# Substitutions in an antibody Fv against a bacterial YCII-related domain-containing protein

Target sequence: MAYFAVRYSYSDDPRLDEIRPEHRAFLGRLAESGSLQASGPYVDVKPASALLIFRADSADEVRSLLEDDPFQQHGLVAGIDVTEWNPVIGIFADQR

Starting Fv, numbered sequentially along each chain: VH: EVQLVESGAEVKKPGSSVKVSCKASGGSFSSDALSWVRQAPGQGLEWMGRIVPLYDDIRYAQKFQGRVTITADESTSTAYMELSSLRSEDTAVYYCARTDVSIDANALFYWGQGTTVTVSS VL: QSALTQPASVSGSLGQSVTISCTGTSSDVIFVSLLSWYQQHPGKAPNLMIYDGKRASGVSNRFSGSKSGNTASLTISGLQAEDEADYYCSSLYLGAHRVFGGGTKLTVL

Backbone model:
């Protein structure tokens, strides 16, 4: 089990605001299950993007978990960059 | 098939702590979220926090942050909730409740029988 | 200060239908998308009835869940005496915190 940092880049599309409630519900389910540890948008970045922190066995598991995201299902995700992340200092390091 | 059995009733003095156990049988203990929910006499349900043992992922309701500690022992399939600095307002029935990730990661499919905790001077 | 608002009580006659509402804040649709309903008889643990609009295993088809905007509804048709209970809605709040509505006491007349 490792940590993964995801940069989630969105299309420049007004439908983001329309679909965002379903997207947040989807992320809420992942957070409740424990696989998603943190999520939030980058401030004042173009294109709009977010950081997600996962615990999973592989990058492919993370990509599979994200396949059901309403943003992806509506074609609103421009890019997904999944990178294994080693938290050595801070609250994530204290979790192990 | 899935069962949650809680520890017995407790009578406590103000300022003390209580630790309630919830032993699970059936299903996947480590993958499901286990919540603690309390109910004061004549009142509604109040979520206190939850643990997902697989990730050691623990979340607390803001109201209980600093007074509640939730843990799990996977070797015995048992979760624990400890509430410190007890007051009379903490008199309640304390339920453990569990999701079933094979069906839905959110809904609380299984409930313990409840543990009555009475805080009196 | 629950983020989910329910009426304190509802009543209906045997054989009739009732609807129990559960309303979240207007800015947070997440409550409706992840909402579940629980029935609680006096002295008993709660029992899951509806999750994400679906009936839990063993729940009568007289129970149905629906949603519109920020409001979810539990509808009980063909009211029976044993339907007299407290009903709670519950959902996830942002940040993976769970909330319960204040509960609705159903009286069967």
């Amino acid at each position: 089990m490792a940590y993964f940092a995801v940069r989630y880049s969105y299309s420049d599309d007004p439908r983001l605001d329309e679909i965002r409630p379903e997207h947040r519900a989807f992320l809420g389910r992942l957070a409740e299950s424990g696989s998603l540890q943190a999520s939030g948008p980058y401030v004042d970045v173009k294109p709009a993007s977010a950081l997600l922190i996962f615990r999973a066995d592989s990058a492919d598991e993370v990509r599979s978990l994200l396949e059901d995201d309403p943003f992806q299902q509506h074609g609103l995700v421009a890019g997904i960059d999944v990178t294994e992340w080693n938290p050595v200092i801070g609250i994530f390091a204290d979790q192990r | 098939e899935v069962q949650l059995v809680e520890s017995g009733a407790e009578v406590k003095k103000p300022g003390s702590s209580v630790k309630v156990s919830c032993k699970a049988s059936g299903g996947s203990f480590s993958s499901d979220a286990l919540s603690w929910v309390r109910q004061a006499p004549g009142q509604g349900l109040e979520w206190m926090g939850r643990i997902v043992p697989l990730y050691d992922d623990i979340r607390y309701a803001q109201k209980f942050q600093g007074r509640v500690t939730i843990t799990a022992d996977e070797s015995t399939s048992t979760a624990y909730m400890e509430l410190s600095s007890l007051r009379s307002e903490d008199t309640a029935v304390y339920y453990c409740a569990r999701t079933d990730v094979s069906i839905d990661a959110n809904a609380l499919f299984y409930w313990g029988q409840g543990t009555t905790v009475t805080v009196s001077s | 200060q629950s983020a989910l608002t329910q009426p304190a009580s509802v009543s209906g006659s045997l054989g009739q239908s009732v609807t129990i509402s559960c309303t979240g804040t207007s800015s947070d649709v997440i409550f409706v998308s992840l909402l579940s309903w629980y029935q609680q008889h006096p002295g008993k643990a709660p029992n899951l009835m509806i999750y994400d609009g679906k009936r839990a295993s063993g729940v009568s088809n007289r129970f149905s869940g629906s949603k519109s905007g920020n409001t979810a509804s539990l509808t009980i048709s063909g009211l029976q005496a044993e339907d007299e209970a407290d009903y709670y809605c519950s959902s996830l709040y942002l940040g993976a915190h769970r909330v319960f509505g204040g509960g609705t006491k159903l009286t069967v007349l």

Every structure and effect described here is a computed prediction, and none rests on a binding measurement.

## Heavy D57Y

Problem: What happens when heavy Asp57, in CDR-H2, becomes tyrosine?

Solution: The mutant shows a large predicted loss against the starting design, which remains the incumbent, or best so far. Heavy Asp57 hydrogen-bonds to target Gln37, whereas the tyrosine mutant has no reliable placement on the target. The ring may be too bulky here.

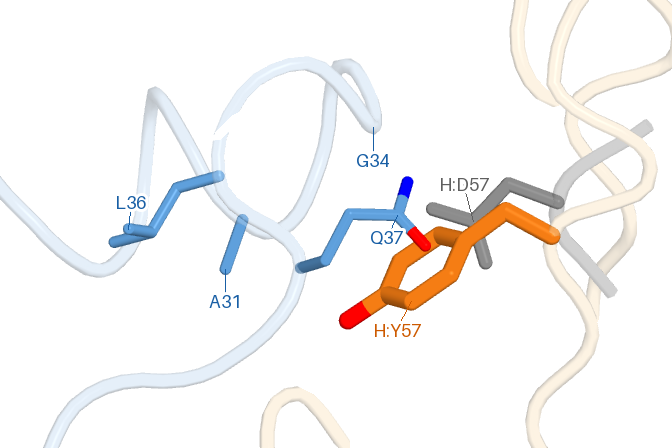
Heavy D57Y, with the old side chain gray, the new one orange, and target Ala31, Gly34, Leu36 and Gln37 blue. Only one of the repeated predictions is pictured each time, with dashes for its possible hydrogen bonds; some don't hold up in repeat predictions, and the text doesn't count them.

## Heavy D57N

Problem: How does asparagine fare at the same position?

Solution: Predicted binding is about level, so aspartate stays. The hydrogen bond to target Gln37 disappears, but heavy Asn57 and Val52 both settle against target Gly34. That packing may compensate, and the negative charge appears dispensable.

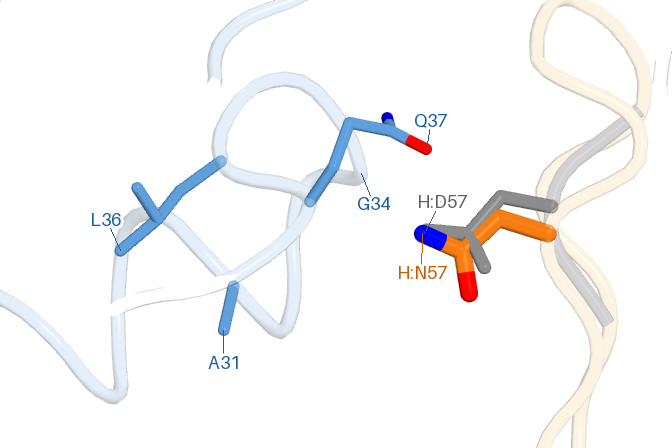
Heavy D57N beside target Ala31, Gly34, Leu36 and Gln37.

## Light S33K

Problem: What follows from replacing light Ser33, in CDR-L1, with lysine?

Solution: A large predicted loss follows, and the incumbent stands. The serine only grazes target Ala25 and Arg29, and with lysine the bound arrangement becomes uncertain. Repulsion between lysine and that arginine is a plausible cause.

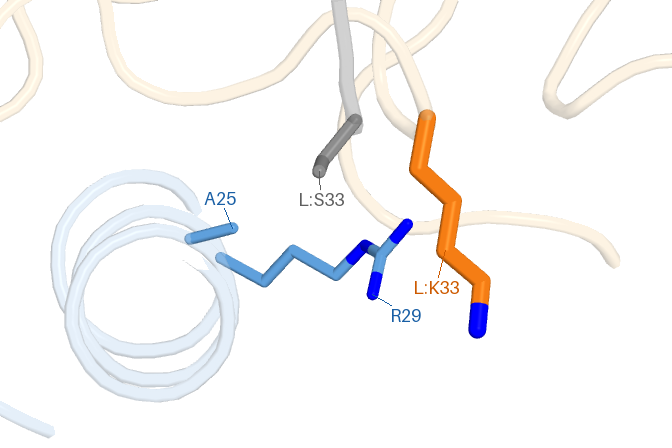
Light S33K, overlaid on the incumbent's pose, with target Ala25 and Arg29.

## Heavy A33D

Problem: Heavy Ala33 sits in CDR-H1. What does aspartate do there?

Solution: It causes a large predicted loss and is set aside. The alanine lightly touches target Glu32, while the mutant finds no convincing fit. Bringing two carboxylates together is probably costly, especially where they must shed water.

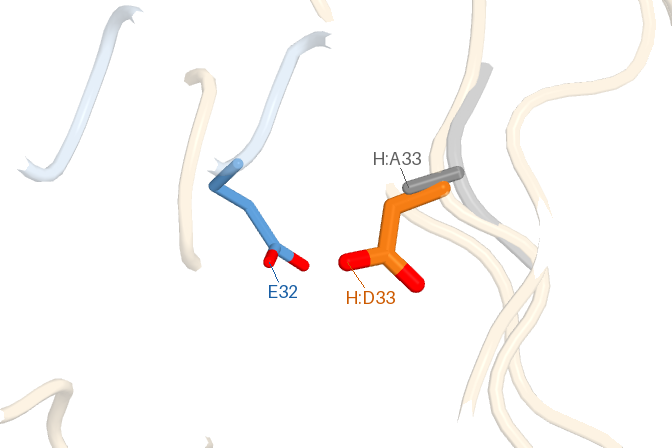
Heavy A33D, overlaid on the incumbent's pose, with target Glu32.

## Heavy A105N

Problem: How does CDR-H3 respond when heavy Ala105 becomes asparagine?

Solution: The predicted loss is large, so alanine is retained. It brushes target Arg29, Glu32 and Ser33, but the mutant's contacts cannot be assigned with confidence. A larger, polar amide may lack room so close to this helix.

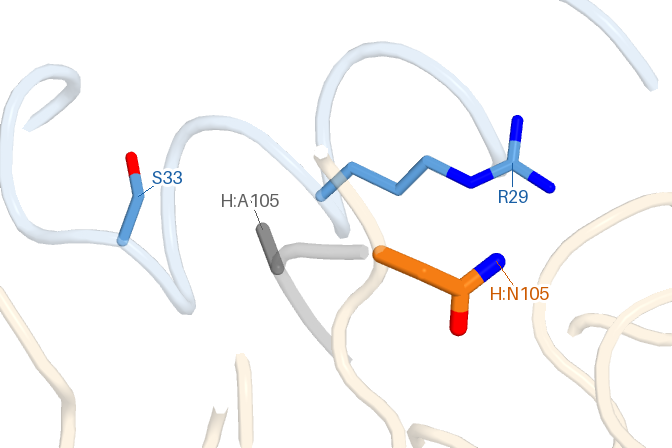
Heavy A105N, overlaid on the incumbent's pose, with target Arg29 and Ser33.

## Heavy N106S

Problem: What is the effect of shortening the next residue, heavy Asn106, to serine?

Solution: A large predicted gain makes this mutant the incumbent. Asparagine skims target Glu32, and serine makes only faint contact with target Arg29 and Glu32. The clearer changes lie elsewhere: heavy Asp104 gains a salt bridge to target Arg29, and light Leu34 now rests on target Gly28. The smaller residue may let the loop seat its neighbours better.

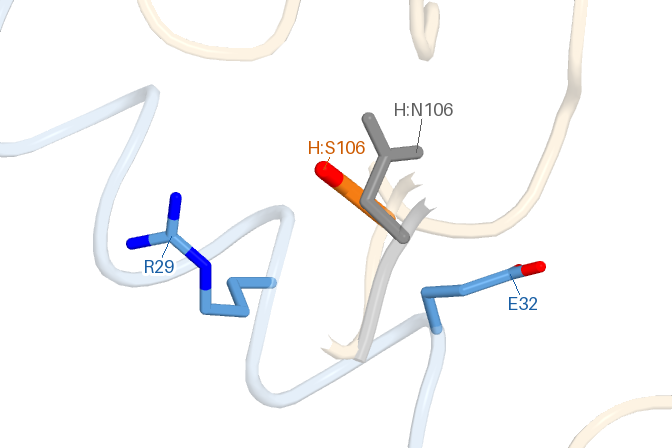
Heavy N106S near target Arg29 and Glu32.

## Heavy A33P

Problem: With heavy Ser106 in place, how does proline compare with heavy Ala33?

Solution: Proline brings a predicted gain and is carried forward. Its compact, uncharged ring packs against target Glu32, which alanine hardly reaches. Meanwhile, light Phe31 loses its packing on target Gly28, and light Arg98 loses its salt bridge to target Glu32. The closer fit, perhaps with a stiffer loop, seems to outweigh both.

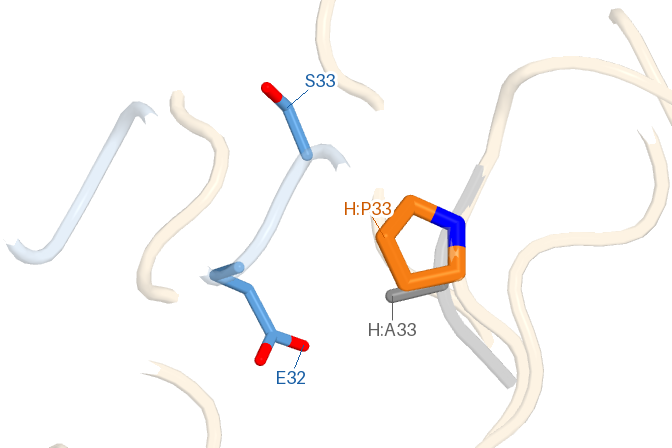
Heavy A33P beside target Glu32 and Ser33.

## Heavy D56E

Problem: What comes of lengthening heavy Asp56, in CDR-H2, to glutamate?

Solution: The prediction is essentially unchanged, and the incumbent stays. Aspartate has no lasting contact with the target, and glutamate only just reaches target Gln95. An acid at the rim of the interface probably contributes little at either length.

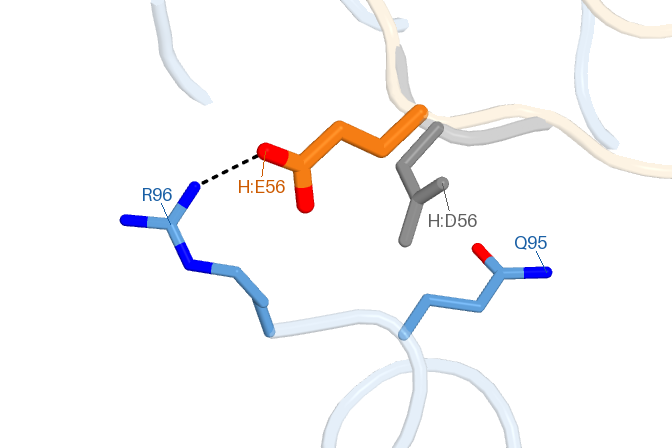
Heavy D56E with target Gln95 and Arg96.

## Light S33L

Problem: How does leucine perform in place of light Ser33?

Solution: The result is a predicted gain and a new incumbent. Where serine only grazes target Ala25 and Arg29, leucine packs against target Pro21, Glu22 and Ala25, and its backbone hydrogen-bonds to target Arg29. Its nonpolar branch likely suits the exposed hydrocarbon on this stretch of helix.

Other contacts appear too. Light Asp28 forms a salt bridge with target Arg24, light Val29 meets target Pro21, and heavy Ala105 rests against target Glu32.

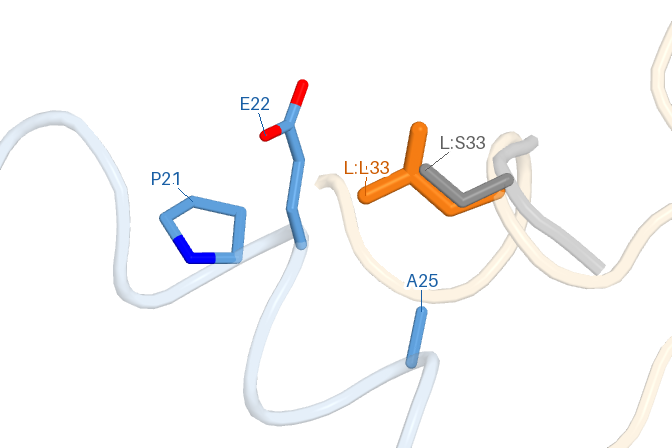
Light S33L with target Pro21, Glu22 and Ala25.

## Heavy L54I

Problem: What happens when heavy Leu54, in CDR-H2, becomes its isomer isoleucine?

Solution: Neither gain nor loss is predicted, and leucine is kept. Both side chains lie against target Met1, suggesting that either branching pattern serves. Heavy Ala105 loses its packing on target Glu32 at no evident cost.

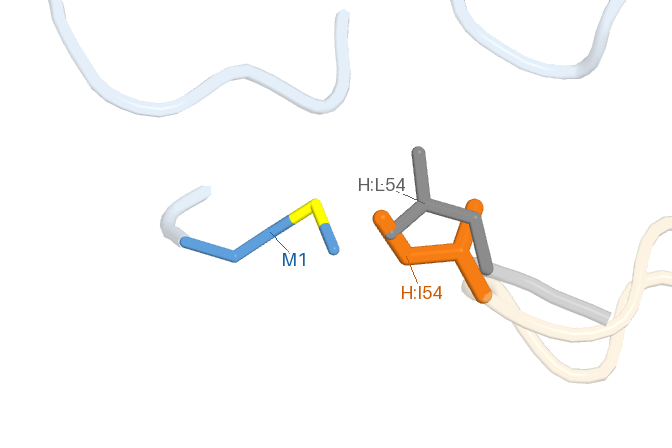
Heavy L54I beside target Met1.

## Light L92V

Problem: Light Leu92 lies in CDR-L3. How does valine compare?

Solution: Valine gives a predicted loss and is not adopted. Both residues pack against target Glu32, so the contacts alone do not explain the difference. The shorter side chain may fill the space less completely.

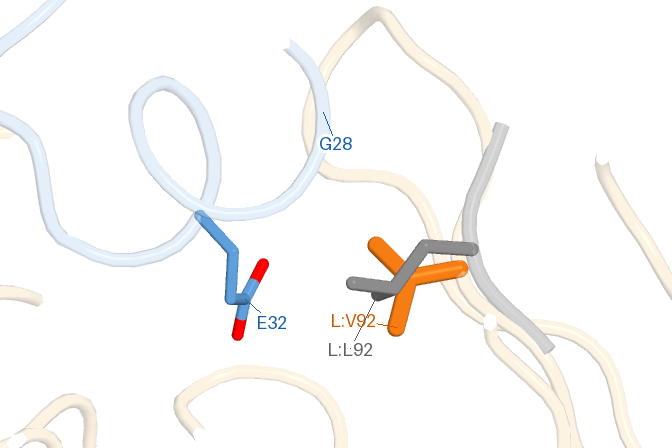
Light L92V with target Gly28 and Glu32.

## Heavy D104G

Problem: What results from exchanging heavy Asp104, in CDR-H3, for glycine?

Solution: A predicted loss leaves the incumbent in place. Aspartate both packs against target Arg29 and forms a salt bridge with it, while glycine scarcely touches it. Heavy Ala105 also loses its packing on target Arg29 and Glu32. The missing charge pair and a looser loop could both contribute.

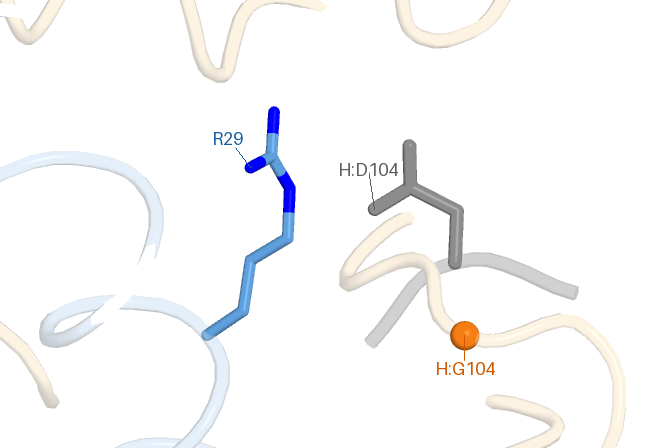
Heavy D104G beside target Arg29.

## Heavy P33D

Problem: How does aspartate fare at heavy position 33 when it replaces proline?

Solution: This substitution produces a large predicted loss, so proline stays. Proline's packing on target Glu32 gives way to a complex with no dependable geometry. Aspartate fares badly in both backgrounds, consistent with repulsion from that glutamate.

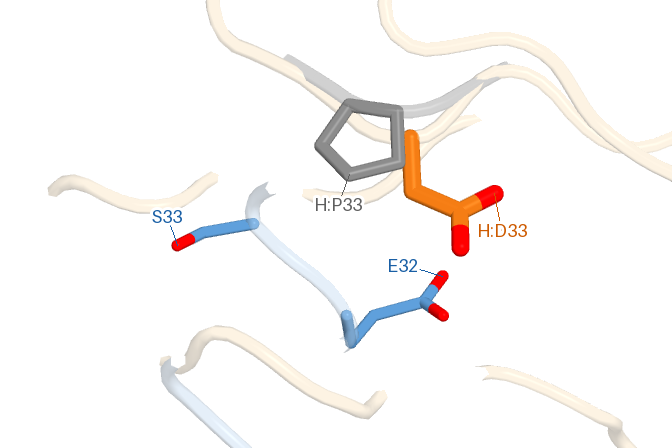
Heavy P33D, overlaid on the incumbent's pose, with target Glu32 and Ser33.

## Heavy P33L

Problem: What if heavy Pro33 becomes leucine instead?

Solution: Again a large loss is predicted, and the incumbent holds. Proline fits against target Glu32, but the leucine mutant cannot be placed reliably. Since leucine is uncharged, size or shape probably matters too: among the residues tried here, only compact alanine and proline are tolerated.

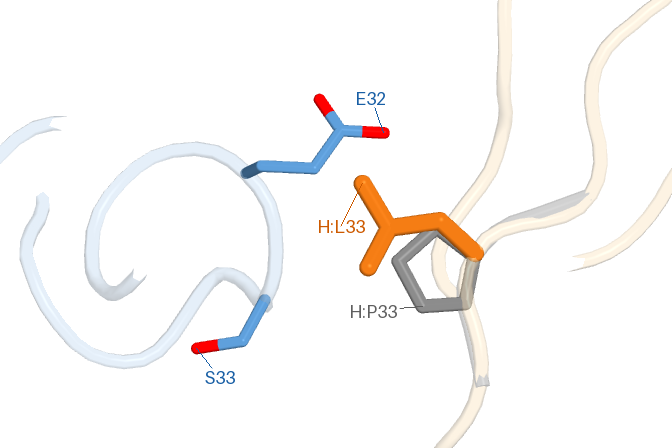
Heavy P33L, overlaid on the incumbent's pose, with target Glu32 and Ser33.

## Heavy D57S

Problem: What does serine do in place of heavy Asp57?

Solution: It yields a predicted loss, and aspartate remains. The hydrogen bond to target Gln37 goes, and no stable contact replaces it. Asparagine also gives up that bond but reaches target Gly34, so serine may simply be too short.

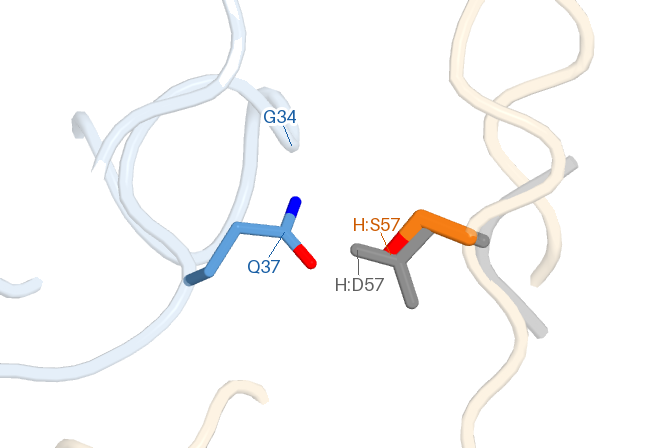
Heavy D57S with target Gly34 and Gln37.

## Heavy A33P, heavy N106S and light S33L together

The best design overall carries these three substitutions. It shows a large predicted gain over the start, and its interface is modelled with confidence.

Final sequence: VH: EVQLVESGAEVKKPGSSVKVSCKASGGSFSSDPLSWVRQAPGQGLEWMGRIVPLYDDIRYAQKFQGRVTITADESTSTAYMELSSLRSEDTAVYYCARTDVSIDASALFYWGQGTTVTVSS VL: QSALTQPASVSGSLGQSVTISCTGTSSDVIFVLLLSWYQQHPGKAPNLMIYDGKRASGVSNRFSGSKSGNTASLTISGLQAEDEADYYCSSLYLGAHRVFGGGTKLTVL

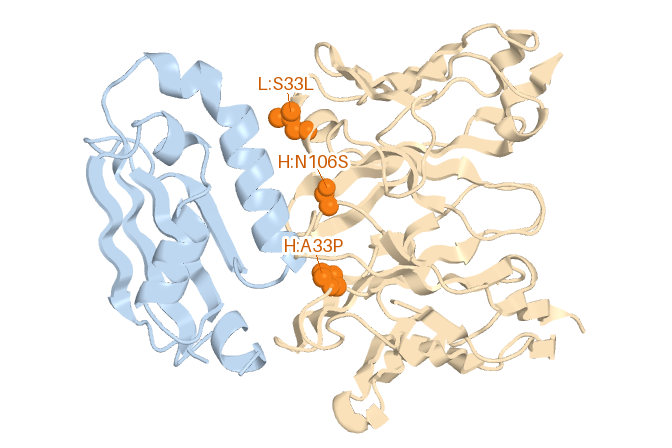
The final complex, with the target pale blue, the binder pale orange, and the side chains of heavy Pro33, heavy Ser106 and light Leu33 as orange spheres.

Around target Glu32, the predictions favor a positive partner amid close, uncharged packing. Heavy Arg50 supplies the salt bridge and hydrogen-bonds to the backbone of target Ala31 and Glu32, while heavy Pro33, heavy Ala105 and light Leu92 provide the packing. At target Arg29 they favor acids, heavy Asp104 and light Asp52, with a small serine at heavy position 106.

Nonpolar light Val29, Ile30, Leu33 and Leu34 cover the target helix from Pro21 to Arg29, and light Asp28 pairs with target Arg24. In CDR-H2, heavy Tyr55 lies against target Met1, Gly34, Ser35 and Arg55, though no mutant tests it. Heavy position 54 accepts leucine or isoleucine, and heavy position 57 does best with aspartate or asparagine.

The predictions disfavor like charges near target Glu32 and Arg29, as with aspartate at heavy position 33 or lysine at light position 33. They also weigh against the extra bulk of heavy Leu33, Tyr57 or Asn105, and against shortening heavy Asp57, heavy Asp104 or light Leu92.